# Mutating a nanobody against trehalose 6-phosphate phosphatase

The target is trehalose 6-phosphate phosphatase from Corynebacterium.

Target sequence: MITDLARAASLLVVTDFDGTLAPLDPDPQAVIAHPDALTALRTLAALPGTEVVVLSGRHLDGLRAVCPLRDPVVLVGSHGAEPSDGAVVLDDESLAYLNHIEAELEAIAAAVPLAYVEVKPYQRVLHVAALAQQDPARADELLARAHKLDTGGRPVTPGSNIVEFSAVDVTKGDWVARRKVGVDATVFVGDDVTDESVFPVLGSRDLGVKVGGGPTGADHTVADVEAVAALFVSLAAARQQFFRD

Starting nanobody, numbered sequentially like the target: EVQLVESGGGLVQAGDSLRLSCTASGRTSSSYSMAWFRQAPGKEREFVSVIFTFLDFTDYADSVRGRFSISADSAKNTVYLQMNSLKPEDTAVYYCAVMTPYLDVDYRPVEAYNHWGQGTQVTVSS

All structures and binding outcomes here are computed predictions, not measurements.

## Step 1: p.Ser31Ile/p.Arg108Ser

Upon p.Ser31Ile/p.Arg108Ser, the complex is predicted to form far less readily. Binder Ser31 in CDR1 has no consistent target contact, and Arg108 in CDR3 only grazes target Gln241, yet the mutant cannot be placed reliably. These sparse contacts do not explain the loss. The starting design remains the template, the best design so far.

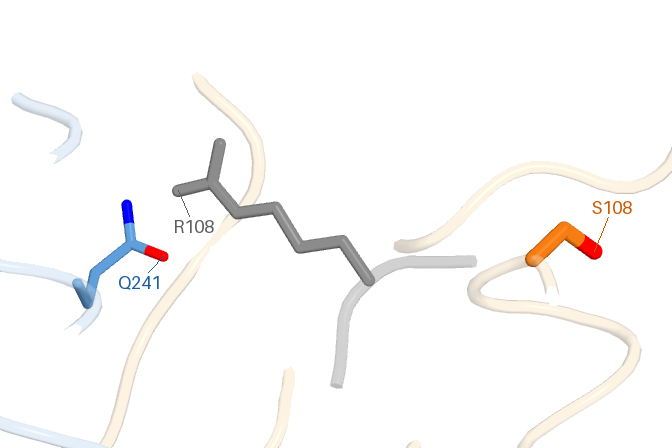
The p.Arg108Ser mutation overlaid on the template's pose, with the old side chain gray, the new one orange and target Gln241 blue. Each close-up shows one of several predicted models, with close polar atoms joined by dashes; only those that persist from model to model count as bonds in the text.

## Step 2: p.Tyr32His/p.Tyr102Trp

Due to p.Tyr32His/p.Tyr102Trp, the modelled interaction is severely undermined. Binder Tyr32 in CDR1 hydrogen-bonds to target Asp36 and lies against Ala230 and Val233. Binder Tyr102 in CDR3 covers target Asp36, Thr39, Ala40 and Val233. With one ring smaller and the other larger, no dependable binding mode emerges, and either mutation could be responsible.

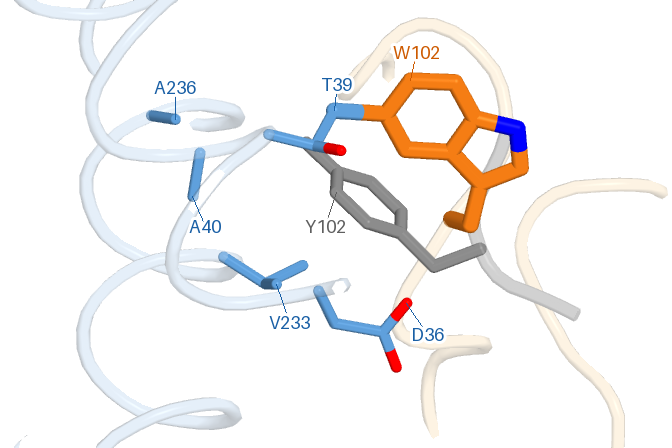
The p.Tyr102Trp mutation among target Asp36, Thr39, Ala40 and Val233.

## Step 3: p.Leu55Ile/p.Tyr107Ser

If p.Leu55Ile/p.Tyr107Ser is applied, binding is expected to go down sharply. Binder Leu55 in CDR2 meets target Ile2 and Leu231, while Tyr107 in CDR3 rests against target Ala237 and Gln241. The mutant's placement is uncertain, perhaps because of isoleucine's different branching, the missing ring, or both.

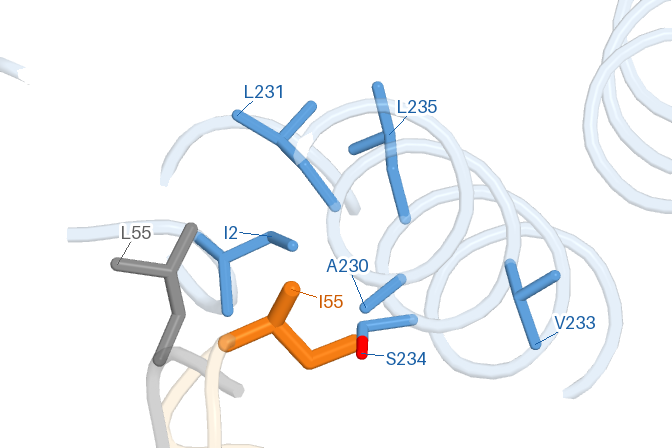
The p.Leu55Ile mutation overlaid on the template's pose, near target Ile2 and Leu231.

## Step 4: p.Phe52Tyr

The p.Phe52Tyr mutation may render the binder far less potent in predicted binding. Phe52 in CDR2 lies against Ser234 and Ala237 on a target helix, and one added hydroxyl leaves the nanobody without a convincing fit. The site probably lacks room or a partner for that polar group.

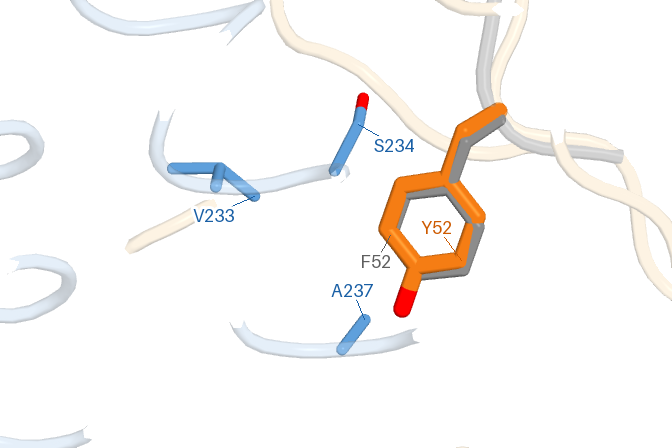
The p.Phe52Tyr mutation overlaid on the template's pose, near target Val233, Ser234 and Ala237.

## Step 5: p.Leu55Phe

Upon p.Leu55Phe, the modelled complex forms more readily. Binder Phe55 keeps leucine's partners, target Ile2 and Leu231, and its broader side chain may cover this hydrophobic patch better. The gain comes although binder Val105 in CDR3 loses contact with target Thr43, Ala236 and Gln240. This mutant becomes the template.

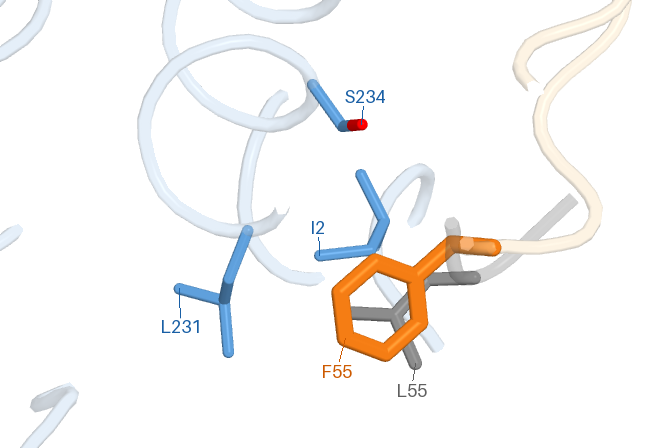
The p.Leu55Phe mutation beside target Ile2, Leu231 and Ser234.

## Step 6: p.Phe52Trp/p.Phe55Leu

Due to p.Phe52Trp/p.Phe55Leu, the predicted interaction is greatly weakened. The mutant has no trustworthy placement. Restoring binder Leu55 presumably gives up the gain at target Ile2 and Leu231, and binder Trp52 may be too bulky against target Ser234 and Ala237, though its effect is not isolated.

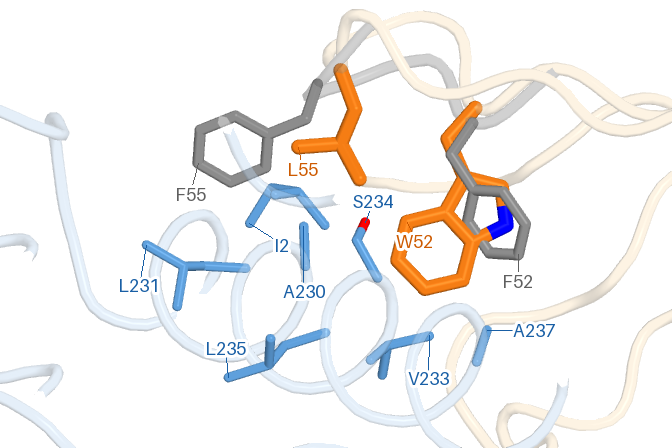
The p.Phe52Trp/p.Phe55Leu pair overlaid on the template's pose, near target Ile2, Leu231, Ser234 and Ala237.

## Step 7: p.Phe57Tyr/p.Tyr102Phe

If p.Phe57Tyr/p.Tyr102Phe is applied, predicted binding goes up. Binder residue 57 in CDR2 gains a hydroxyl and still meets target Ala238. Binder residue 102 loses one and still covers target Asp36, Thr39, Ala40 and Val233. The unchanged contacts do not explain the gain, and neither mutation can be credited alone. Both enter the template.

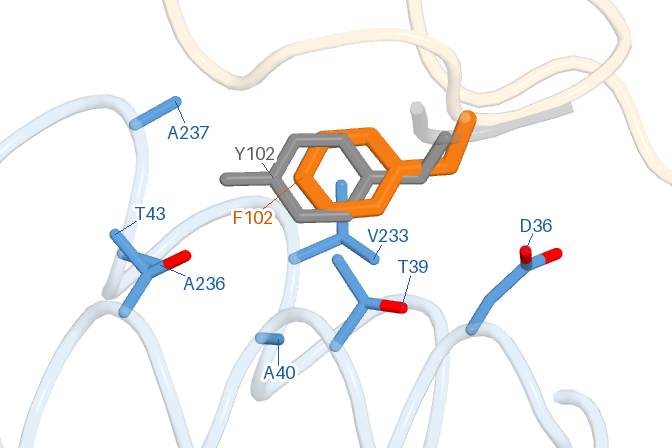
The p.Tyr102Phe mutation among target Asp36, Thr39, Ala40 and Val233.

## Step 8: p.Tyr32His

On its own, p.Tyr32His is predicted to make the binder less potent. Tyrosine's hydrogen bond to target Asp36 and its packing against Ala230 and Val233 disappear, and histidine finds no lasting contact, plausibly because it is too short. The template keeps Tyr32.

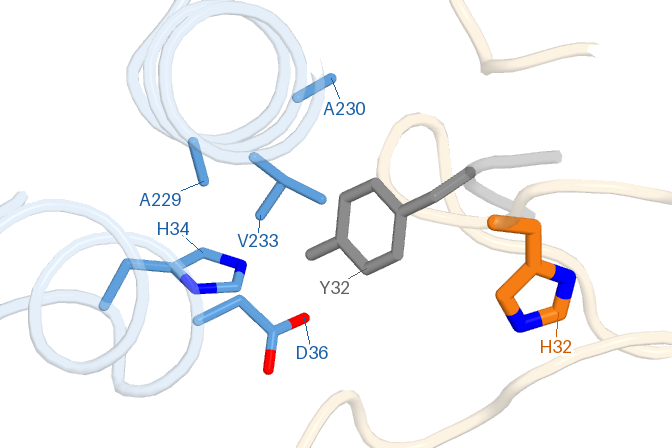
The p.Tyr32His mutation near target Asp36, Ala230 and Val233.

## Step 9: p.Phe54Ile

Upon p.Phe54Ile, the complex is predicted to form far more readily. Phe54 in CDR2 contacts target Ala227 and Ala230. Isoleucine keeps both and adds Leu231, suggesting that a compact, branched side chain fits this helix better. Binder Phe55 also gains target His220, while binder Phe102 loses target Ala40. Ile54 joins the template.

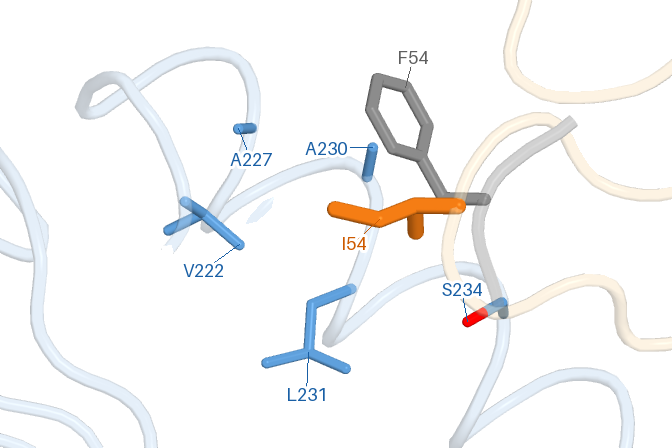
The p.Phe54Ile mutation beside target Ala227, Ala230 and Leu231.

## Step 10: p.Tyr107Met

Due to p.Tyr107Met, the computed interaction is badly undermined. Methionine only brushes target Ala237 and Gln241, where tyrosine lies snugly. The nanobody shifts, parting its Ile54 from target Leu231 and its Phe102 from target Asp36 and Thr39. The broad ring may brace the wider interface.

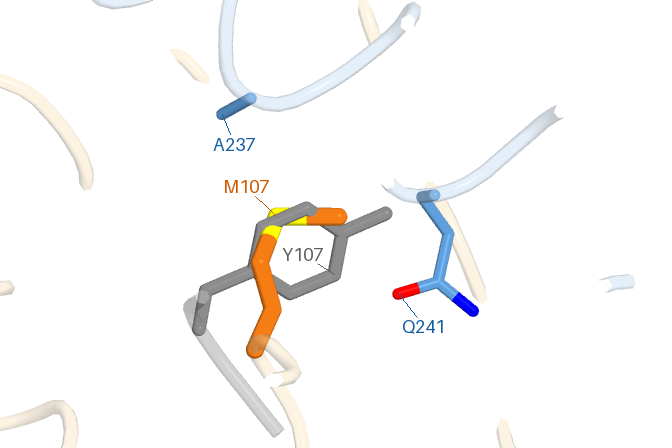
The p.Tyr107Met mutation with target Ala237 and Gln241.

## Step 11: p.Val105Glu

If p.Val105Glu is applied, binding is expected to fall steeply. In the current template, Val105 sits against target Ala236, Ala237 and Gln240, whereas glutamate merely skims Gln240. The alanines likely offer a carboxylate nothing in return for shedding water.

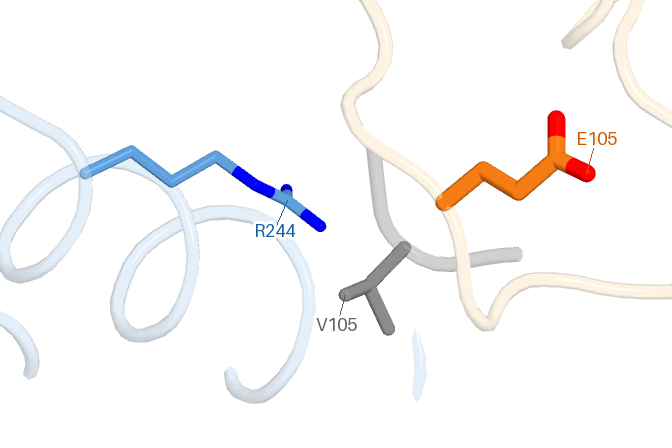
The p.Val105Glu mutation and target Arg244, with the template overlaid on the mutant's pose.

## Step 12: p.Tyr32Ala/p.Tyr57Gln

The p.Tyr32Ala/p.Tyr57Gln pair may leave the binder much less potent in modelled binding. It removes the side chain spanning target Asp36, Ala229, Ala230 and Val233, along with the ring against target Ile2 and Ala238. No reliable complex results, and the two effects cannot be separated.

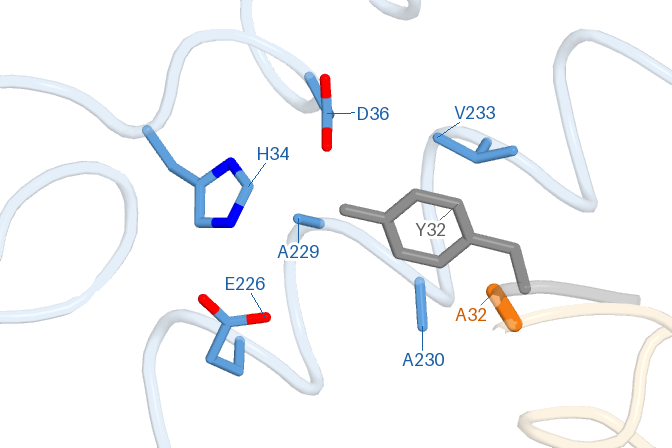
The p.Tyr32Ala mutation overlaid on the template's pose, near target Asp36, Ala229, Ala230 and Val233.

## Step 13: p.Tyr32Phe

Upon p.Tyr32Phe, the predicted complex forms far less readily. Phenylalanine lacks the hydroxyl that bonds to target Asp36 and holds no stable contact at all. The nanobody moves, and its Phe102 loses target Thr39. The hydrogen bond appears to keep the ring seated.

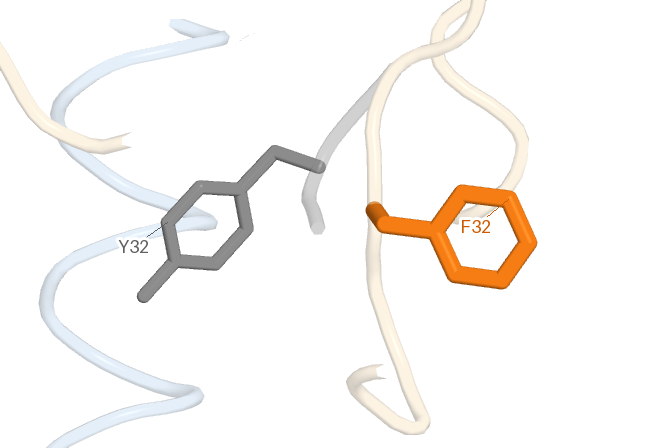
The p.Tyr32Phe mutation, with the template overlaid on the mutant's pose and no target residue near enough to draw.

## Step 14: p.Phe102Tyr/p.Asp104Gly

With p.Phe102Tyr/p.Asp104Gly, the interaction's predicted strength is essentially undisturbed. Binder Tyr102 keeps phenylalanine's contacts, adding target Ala40, Ala236 and a backbone hydrogen bond to Asp36. In CDR3, Gly104 grazes target Thr39, Thr43 and Gln240, whereas aspartate has no regular partner. Losses may offset this: binder Ile54 leaves target Ala227, and binder Val105 leaves target Ala236 and Ala237. The template stands.

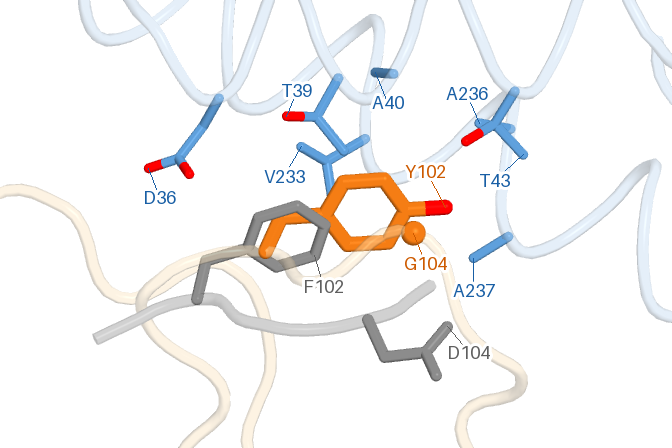
The p.Phe102Tyr/p.Asp104Gly pair near target Asp36, Thr39, Ala40, Thr43 and Ala236.

## Step 15: p.Phe102His

If p.Phe102His is applied, predicted binding stays roughly flat. Packing against target Asp36, Thr39 and Val233 gives way to a backbone hydrogen bond with Thr39. Binder Pro101 now meets target Val233, which may compensate. The template keeps Phe102.

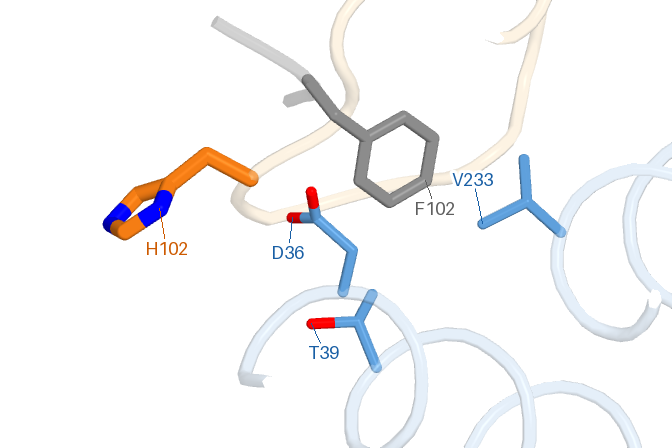
The p.Phe102His mutation with target Asp36, Thr39 and Val233.

## Step 16: p.Tyr107His

The p.Tyr107His mutation is predicted to render the binder far less potent. Histidine retains target Gln241 but loses Ala237, and binder Ile54 loses target Ala227. Like methionine, this smaller ring seems unable to cover the helix as tyrosine does.

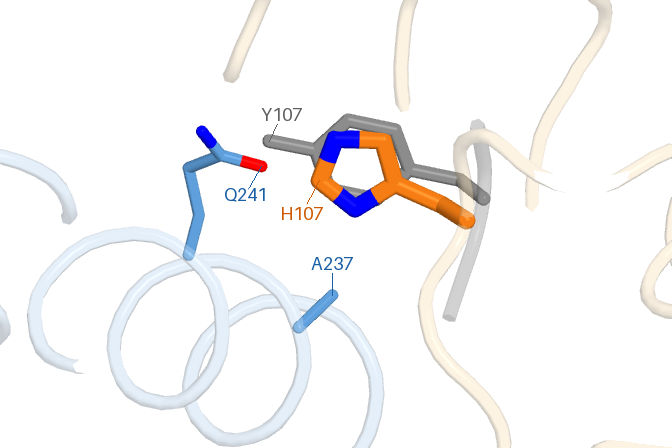
The p.Tyr107His mutation with target Ala237 and Gln241.

## Step 17: p.Thr100Val/p.Asp104Gly

Upon p.Thr100Val/p.Asp104Gly, the modelled complex forms about as readily. Residue 100 in CDR3 has no consistent target contact either way, while binder Gly104 gains a backbone hydrogen bond to target Gln240. Binder Phe52 adds target Val233, and binder Phe102 adds target Ala40 and a backbone hydrogen bond to Asp36. Binder Val105 loses target Ala236 and Ala237, possibly cancelling these gains. Neither mutation is kept.

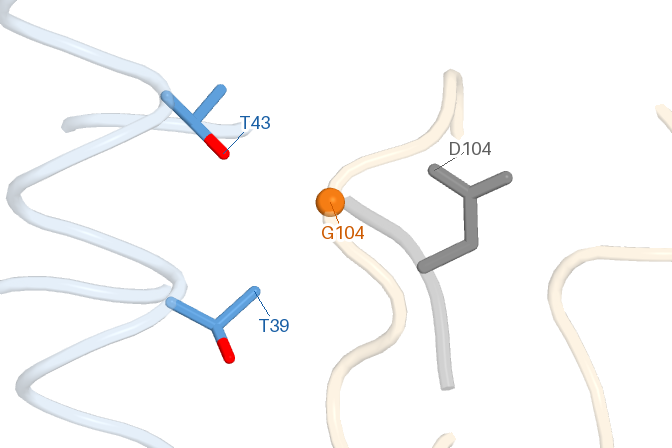
The p.Asp104Gly mutation near target Thr39 and Thr43.

## Final design: p.Phe54Ile/p.Leu55Phe/p.Phe57Tyr/p.Tyr102Phe

The best design is the template from step 9, with a confidently modelled interface and far better predicted binding than the start.

Final sequence: EVQLVESGGGLVQAGDSLRLSCTASGRTSSSYSMAWFRQAPGKEREFVSVIFTIFDYTDYADSVRGRFSISADSAKNTVYLQMNSLKPEDTAVYYCAVMTPFLDVDYRPVEAYNHWGQGTQVTVSS

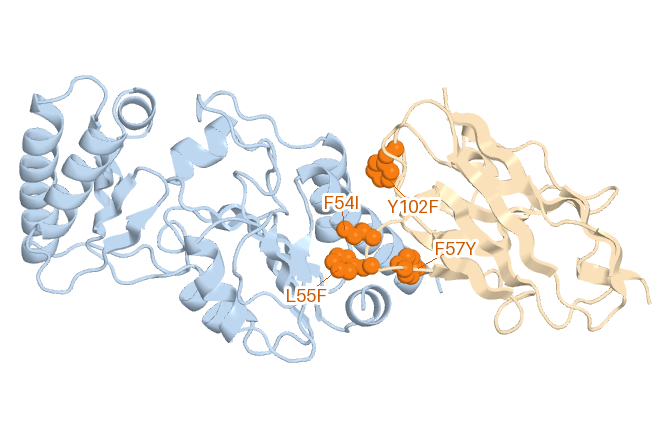
The final complex, with the target pale blue, the binder pale orange and the mutated side chains as orange spheres.

## What the target wants

The predictions favor closely fitted hydrophobic side chains along the target's alanine-rich helix. In CDR2, that means compact Ile54 against target Ala227, Ala230 and Leu231, with aromatic Phe55 over target Met1, Ile2, His220 and Leu231. Binder Phe52 covers target Ser234 and Ala237, and binder Tyr57 spans target Ile2 and Ala238. In CDR3, they favor small, nonpolar Val105 and the broad ring of Tyr107 around target Ala237.

The best-supported polar anchor is binder Tyr32, bonded to target Asp36. The final model also has a hydrogen bond from binder Ser30 to target Glu226 and a salt bridge from binder Asp106 to target Arg244, both untested by mutation.

Binder position 102 is more tolerant, accepting histidine and, alongside Gly104, tyrosine. The predictions argue against removing the binder's hydroxyl at 32, adding one at 52, placing glutamate at 105 or shrinking Tyr107.